Reading a nanobody interface on ribosomal protein uL22

The starting design is a 124-residue nanobody that sits against two helices of the bacterial large ribosomal subunit protein uL22 and a nearby loop. All structures and binding effects described here come from computation, not from experiment.

Target sequence: MESTAHLRFLRMSPRKISTVAELIRGKPVEAALNILKFTKRAAAKPVEKLIKSAVANATDKSKGQVDVDTLYVKTISVDQGPTQRRFMPRAMGRATPIKKKTAHVHVVLAEAKK

Starting nanobody: QVQLVESGGGLVQAGGSLRLSCAASRRTSSIKTMAWFRQAPGKEREFVAKIIFILEMTTYGDSVKGRFTISRDKGKNTVYLQMDSLKPEDTAVYYCAAGTRSSMRNSESEFDYWGQGTQVTVSS

Here is the predicted structure of the unmutated complex.
Amino acid sequence: MESTAHLRFLRMSPRKISTVAELIRGKPVEAALNILKFTKRAAAKPVEKLIKSAVANATDKSKGQVDVDTLYVKTISVDQGPTQRRFMPRAMGRATPIKKKTAHVHVVLAEAKK
Amino acid sequence: QVQLVESGGGLVQAGGSLRLSCAASRRTSSIKTMAWFRQAPGKEREFVAKIIFILEMTTYGDSVKGRFTISRDKGKNTVYLQMDSLKPEDTAVYYCAAGTRSSMRNSESEFDYWGQGTQVTVSS
Repeated sequence: MESTAHLRFLRMSPRKISTVAELIRGKPVEAALNILKFTKRAAAKPVEKLIKSAVANATDKSKGQVDVDTLYVKTISVDQGPTQRRFMPRAMGRATPIKKKTAHVHVVLAEAKK
Repeated sequence: QVQLVESGGGLVQAGGSLRLSCAASRRTSSIKTMAWFRQAPGKEREFVAKIIFILEMTTYGDSVKGRFTISRDKGKNTVYLQMDSLKPEDTAVYYCAAGTRSSMRNSESEFDYWGQGTQVTVSS
């Protein structure tokens, strides 16, 4: 059995999220959550929340019969989202454009054999 | 061996509130879930609420959803059950339970340790 969760329009560059995603790809959910809990990077919390959402979805799909101890991170992918433009006000009515990258993060959890 | 000690039970009028607590007698990292069950006279023991520690995830029985809240102290094996909008039907002995697995199942068999129970009586 598999479950999915999605995090769209995260205001963070895809590269920063991918670094965190690599730490947990393929790992049991409990191990992944512990890694994320103690990882001192900005992307850790959004990814942790995403994993918890996928576990909740697995619970709903299985009507409470899933064992969290058997779930693992089968897939975690990070896609580039829209780049947002912002302006910093400057003297004489001018504004300096700035770019803010966004990302989409997708996770698949699956049951491990045992 | 873990012993669970419930406290906070008592008599309260309908519509009132009560807060139960349950503490493990020994701190152990092997406890991954804690839950509350209840048993009214002549009835089977009923699941009330559960918290799965690593997920910080709570689940509730249908009869108490929206009225009861389970919570815990972070880093401790102590849980609380805040019971609001109490009804006479909530009268029961409330049992604390603890398990060593992060199971999503709410059956009694998922829990390895049990408390002695604390009486909650809701009067009309």

Residues are numbered sequentially along each chain, not by an antibody scheme. CDR1 and CDR2 meet the helices: the binder's K32 and E56 form salt bridges with target E30 and K52, and its I54 and L55 rest against target L33 and V55. CDR3 follows the target from G64 to D69. There the binder's R101 and R105 both pair with target D67, S102 hydrogen-bonds to V68 and D69, and M104 lies across T59, G64, V66 and V68. Each trial edits the best design so far, called the template.

1. One would expect the variant carrying E56->L, S102->D, M104->E and R105->H to bind more weakly than the template. The model cannot place it reliably, so its contacts are unknown. The edits remove the charges that paired with target K52 and D67, and put carboxylates where CDR3 meets an already acidic stretch of the target. Any of these could hurt, and none can be singled out.

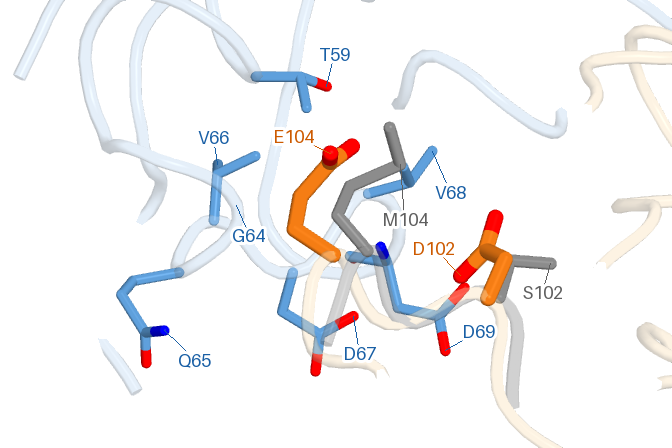
M104->E and S102->D laid onto the earlier design's pose near target T59 and G64 to D69, with old side chains gray, new ones orange and target residues blue. Throughout, dashed lines are the polar contacts of just the one model drawn; the text follows the consensus of the predictions, so the two can differ.

2. Consider L55->R. Predicted affinity is lowered relative to the template, and no dependable pose emerges. The leucine made a hydrophobic contact with target V55. Arginine presumably suits that spot poorly, bringing a charge that is costly to bury and the same sign as nearby target K52.

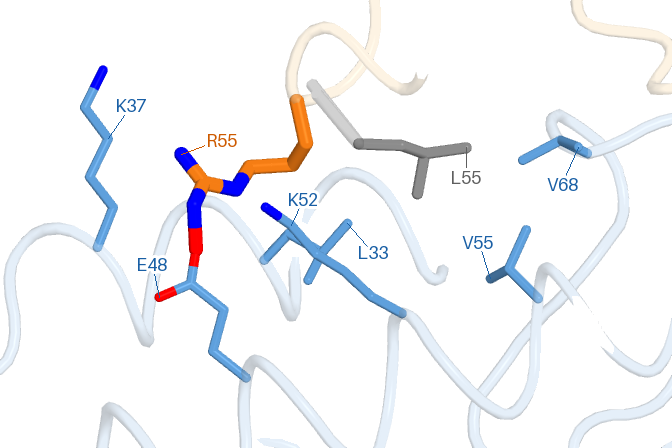
L55->R, with target L33, K37, E48, K52, V55 and V68.

3. S102->I leaves the nanobody a far stronger binder, by prediction. Serine already touched target V68 and hydrogen-bonded to its backbone. Isoleucine keeps both interactions, reaches target E30 and adds a backbone-to-backbone hydrogen bond with D69. Its branched hydrocarbon probably fills space that serine left open and steadies the main chain in a good pairing geometry. This variant becomes the template.

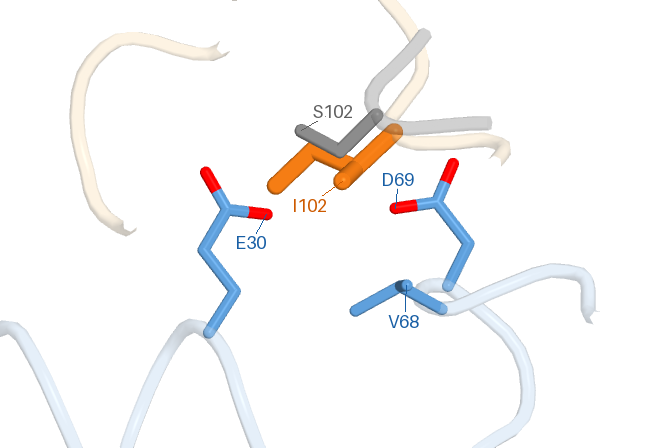
S102->I, with target E30, V68 and D69.

4. With K32->Y, L55->A, R101->Y and I102->L together, predicted binding is greatly diminished. The complex is too uncertain to read. The binder gives up the lysine that paired with target E30, most of the side chain that covered target V55, and the isoleucine's shape against V68. R101 only grazes target D69 in this template, so it has less to lose, but the blame cannot be apportioned.

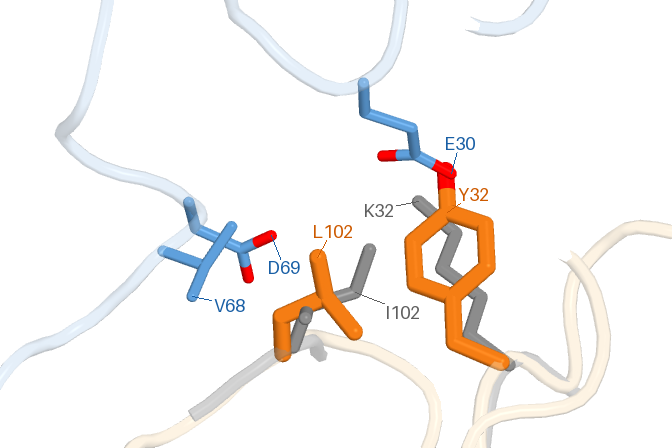
I102->L and K32->Y laid onto the earlier design's pose, with target E30, V68 and D69.

5. One would expect S103->T, M104->A, S107->G and S109->E together to give tighter binding than the template. Where serine only brushed the target, T103 hydrogen-bonds to the backbone of V66. A104 loses methionine's contact with target V68 but retains T59, G64 and V66, including the backbone bond to V66. The binder's R105 also gains a backbone bond with target G64, while positions 107 and 109 make no lasting contact before or after. CDR3 seems to settle more closely along the target loop, though no single edit can take the credit. All four are carried forward.

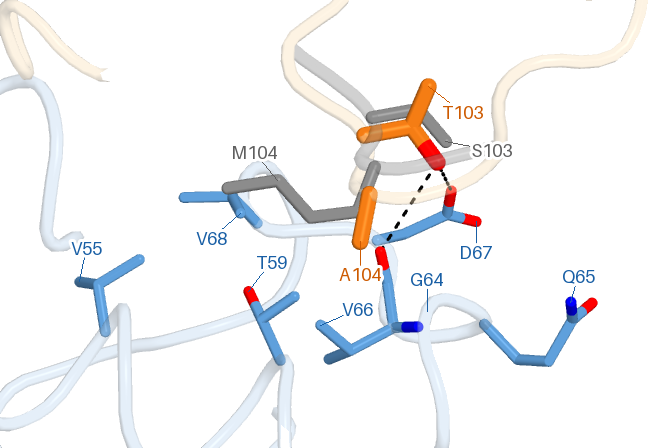
M104->A and S103->T, with target V55, T59 and G64 to V68.

6. Consider A104->F with R105->K. Computed affinity falls sharply. Phenylalanine reaches target V55 and V68 but loses the backbone bond to V66. Lysine still touches target Q65, yet it lacks arginine's salt bridge with D67 and its hydrogen bonds to G64 and Q65. The binder's T103 and E56 also let go of target V66 and K52. New hydrophobic contact and a conserved positive charge apparently do not make up for the lost polar network.

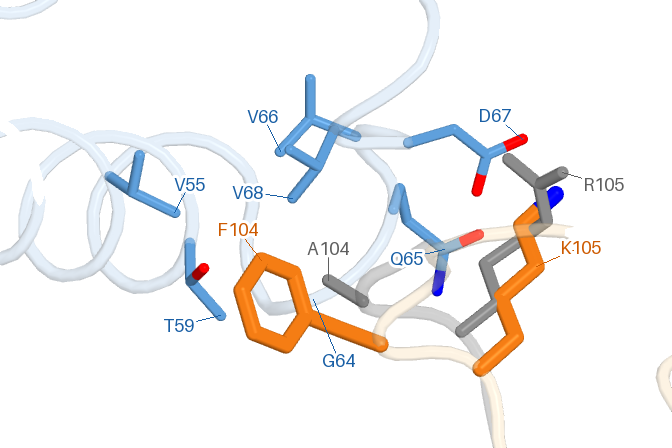
A104->F and R105->K, with target V55, T59 and G64 to V68.

7. I102->R with R105->Q leaves a much weaker predicted binder, with no settled position on the target. Arginine at 102 might look attractive beside target E30 and D69, but it replaces a compact hydrophobic contact with V68. Glutamine at 105 cannot form a salt bridge with target D67. Either change could account for the result.

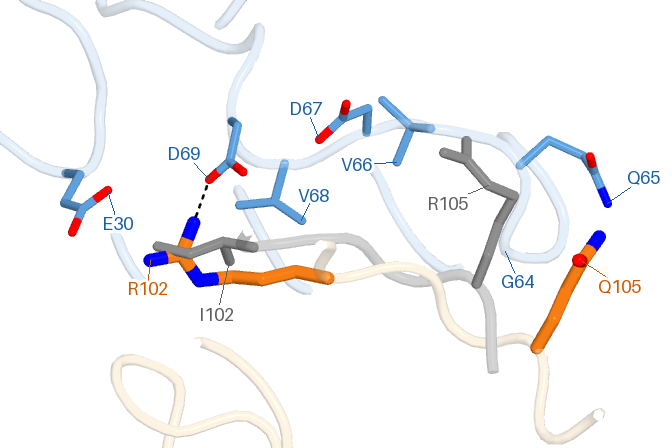
I102->R and R105->Q, with target E30 and G64 to D69.

8. In the I54->V mutant, modelled binding is diminished. Valine still touches target L33 and now also E30, and the binder's I102 picks up contact with target D69. The contacts therefore do not explain the loss. Perhaps valine, shorter by a carbon, covers L33 less completely.

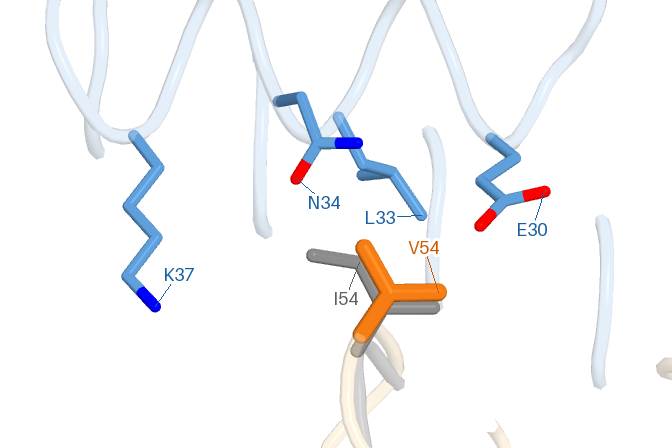
I54->V, with target E30, L33, N34 and K37.

9. One would expect the variant with L55->M and I102->N to bind more weakly than the template. Methionine keeps target V55 but trades L33 for V68. Asparagine preserves the backbone bonds at 102 and adds hydrogen bonds to target E30 and D69. Elsewhere, the binder's E56 loses target K52 and its T103 loses V66. Extra hydrogen bonds need not be a net gain, since polar groups must shed water to make them, although the two edits cannot be separated here.

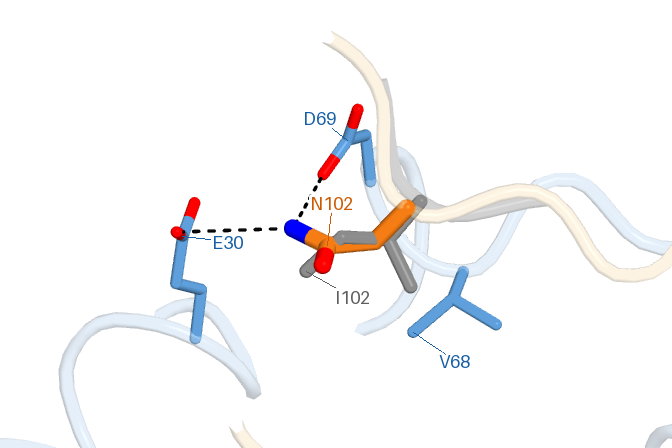
I102->N, with target E30, V68 and D69.

10. Consider L55->F. Predicted affinity is greatly lowered, and the model finds no convincing placement. In the template, leucine fits against target L33 and V55. Phenylalanine is also hydrophobic, so the likely problem is the size and shape of its rigid ring. With the arginine result, this suggests a site suited to a medium aliphatic side chain.

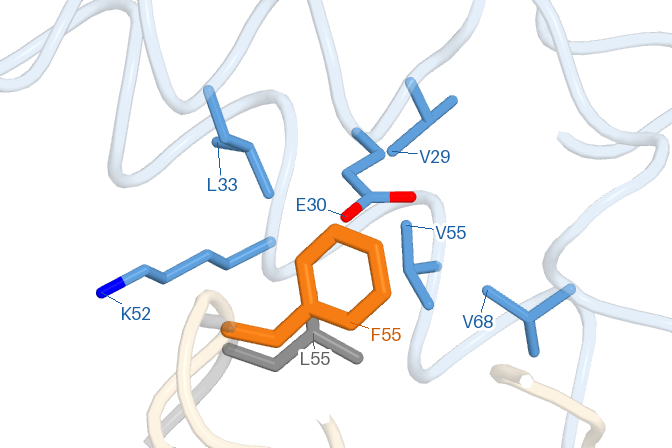
L55->F, with target V29, E30, L33, K52, V55 and V68.

11. I102->F leaves the nanobody a far weaker binder in the prediction, its pose unresolved. Isoleucine nestles against target E30 and V68 while its main chain pairs with V68 and D69. An aromatic ring may be too large to fit without forcing those backbones apart.

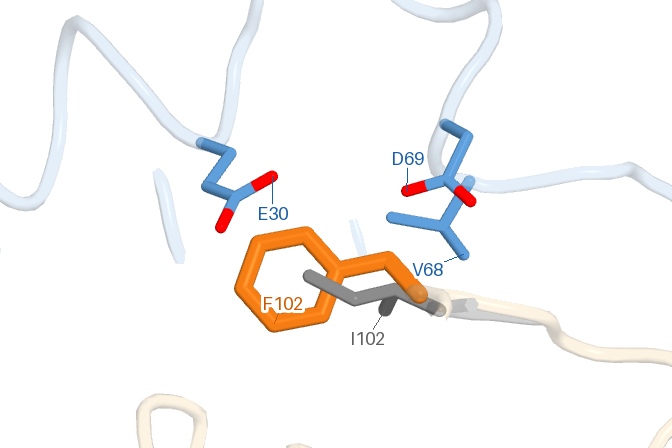
I102->F, with target E30, V68 and D69.

12. In the I102->E mutant, computed binding is severely diminished. There is no trustworthy pose to inspect, but the edit exchanges a hydrophobic contact with target V68 for a carboxylate close to E30 and D69. Charge repulsion is a reasonable inference, and it would also fit the aspartate included in trial 1.

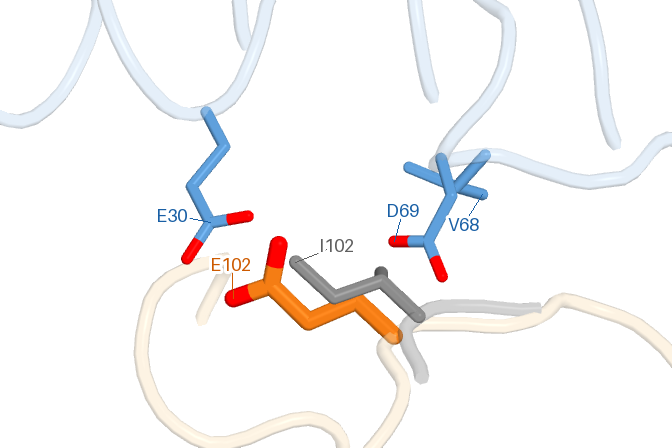
I102->E, with target E30, V68 and D69.

13. One would expect the R105->A variant to bind far more weakly than the template. It cannot be placed with confidence. Arginine lay along target Q65, hydrogen-bonded to the backbones of G64 and Q65, and paired with D67. Alanine has neither the reach nor the charge to replace it. Because this edit stands alone, it is the clearest evidence that the arginine side chain helps anchor CDR3.

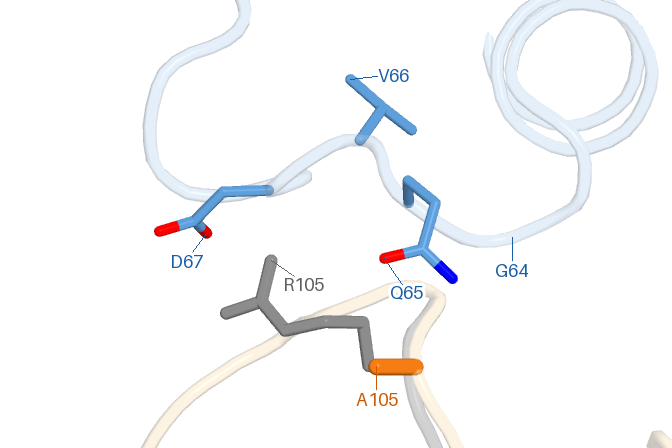
R105->A, with target G64, Q65, V66 and D67.

14. Consider S30->L with E110->V. Predicted affinity is raised relative to the template. Neither binder position, one in CDR1 and the other in CDR3, touches the target steadily before or after. The binder's K32 even loses its close packing with target E30, though the salt bridge stays, and R105 loses its hydrogen bond to the Q65 backbone. The contacts do not explain the gain, which may reflect loop conformation or overall charge. Both edits enter the template.

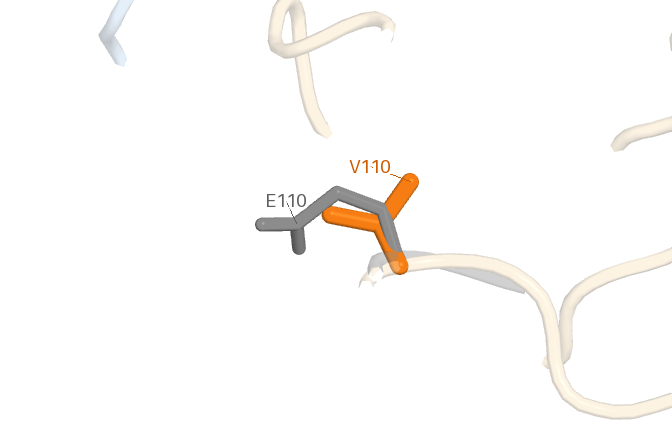
E110->V, with no target residue close enough to be drawn.

15. T103->R with A104->L leaves a much weaker predicted binder. Arginine gains a salt bridge with target D69 but gives up threonine's hydrogen bonds to V66 and D67. Leucine reaches target V68 while losing contact with G64 and the backbone bond to V66. The binder's R101, paired with target D67 in this template, loses that salt bridge, and R105 loses its backbone bond to G64. Together the larger side chains appear to lift CDR3 off the loop.

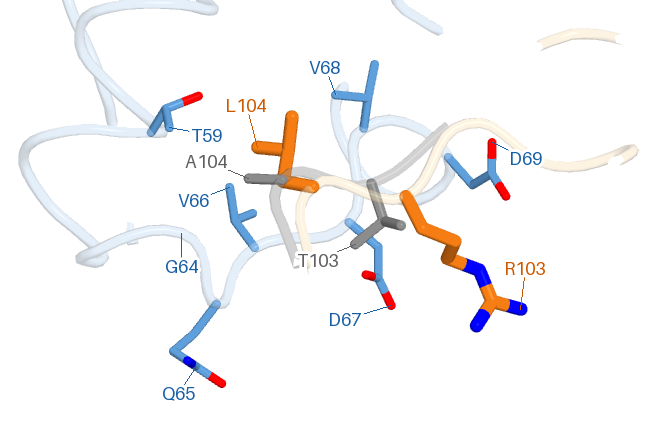
A104->L and T103->R, with target T59 and G64 to D69.

16. In the K32->S mutant, predicted binding is greatly diminished, and the binding mode becomes uncertain. The lysine's only steady interaction was its salt bridge with target E30, and serine is too short and uncharged to replace it. That pairing probably helps hold CDR1 against the helix.

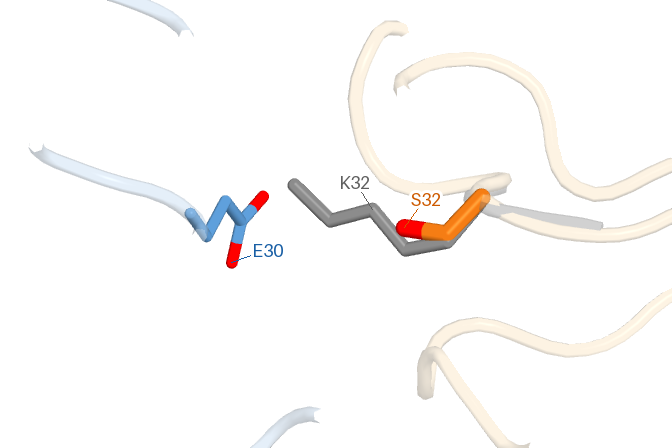
K32->S laid onto the earlier design's pose, with target E30.

17. One would expect the A104->F variant to bind far more weakly than the template. As in trial 6, the ring reaches target V55 and V68 and the backbone bond to V66 disappears. The binder's T103 again loses its bond to V66, and R105 parts from G64 and Q65. This time phenylalanine alone is responsible. Since the long methionine was compatible with backbone pairing here, the trouble is probably rigid bulk more than length.

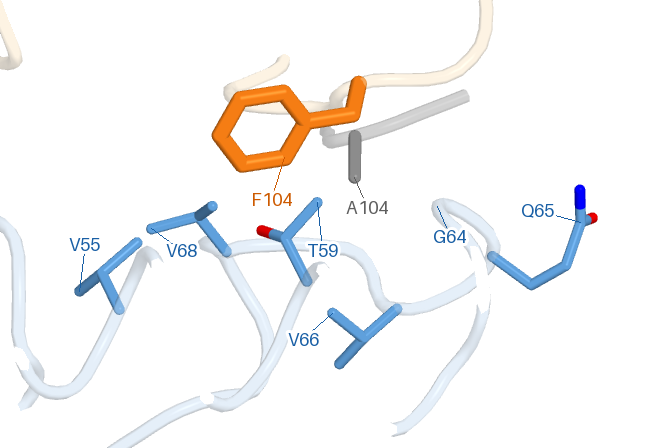
A104->F, with target V55, T59, G64, Q65, V66 and V68.

18. Consider R101->P with T103->I. Computed affinity is greatly lowered, and no reliable pose is found. Proline removes a salt bridge with target D67 and constrains the CDR3 backbone. Isoleucine keeps threonine's branching but lacks the hydroxyl that can hydrogen-bond to target V66 and D67. Both are plausible causes, and this trial does not distinguish them.

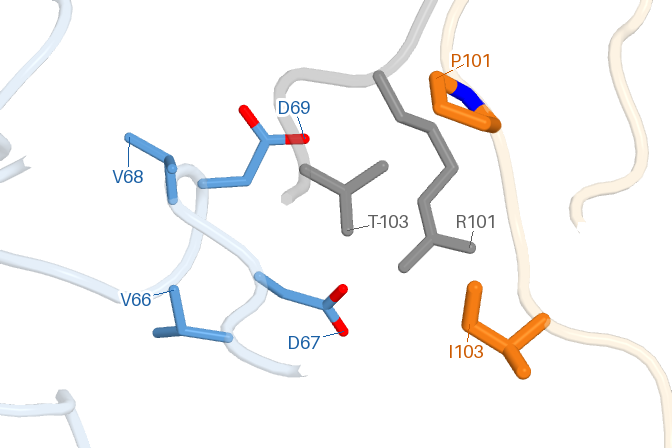
T103->I and R101->P laid onto the earlier design's pose, with target V66, D67, V68 and D69.

The best design overall is the template from trial 14, which carries S30->L, S102->I, S103->T, M104->A, S107->G, S109->E and E110->V. It is predicted to bind far better than the start, and its interface is modelled with confidence.

Final nanobody: QVQLVESGGGLVQAGGSLRLSCAASRRTSLIKTMAWFRQAPGKEREFVAKIIFILEMTTYGDSVKGRFTISRDKGKNTVYLQMDSLKPEDTAVYYCAAGTRITARNGEEVFDYWGQGTQVTVSS

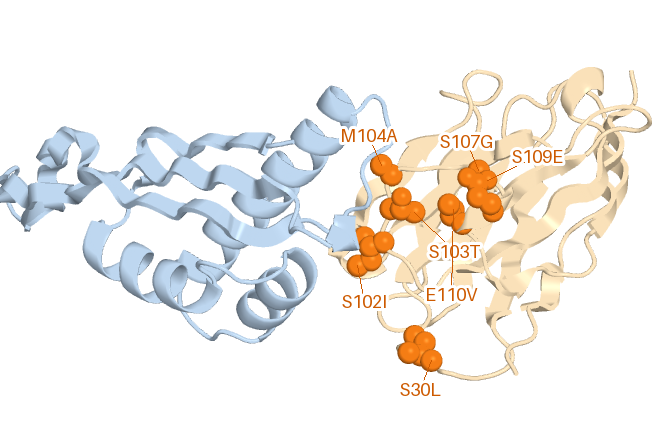
The whole final complex, with the target pale blue, the binder pale orange and side chains that differ from the start shown as orange spheres.

For this target, the predictions favor a CDR3 that lies close enough to pair its backbone with target G64, V66, V68 and D69. Binder position 102 does best with isoleucine against target E30 and V68, and position 105 with arginine reaching D67. Threonine at 103 and alanine at 104 suit the same close fit, although they were only introduced as part of a group. Arginine at 101 also pairs with target D67, but its contribution was never isolated.

On the helices, the predictions favor the binder's K32 opposite target E30, with I54 and L55 covering target L33 and V55. Binder E56 keeps its pairing with target K52, though it too was never tested alone. The changes to avoid are aromatic rings at binder positions 55, 102 and 104, arginine at 55, an acid at 102, shortening I54, and stripping the basic side chain from 32 or 105. New side-chain contacts generally fare poorly in these predictions when they cost CDR3 its backbone pairing.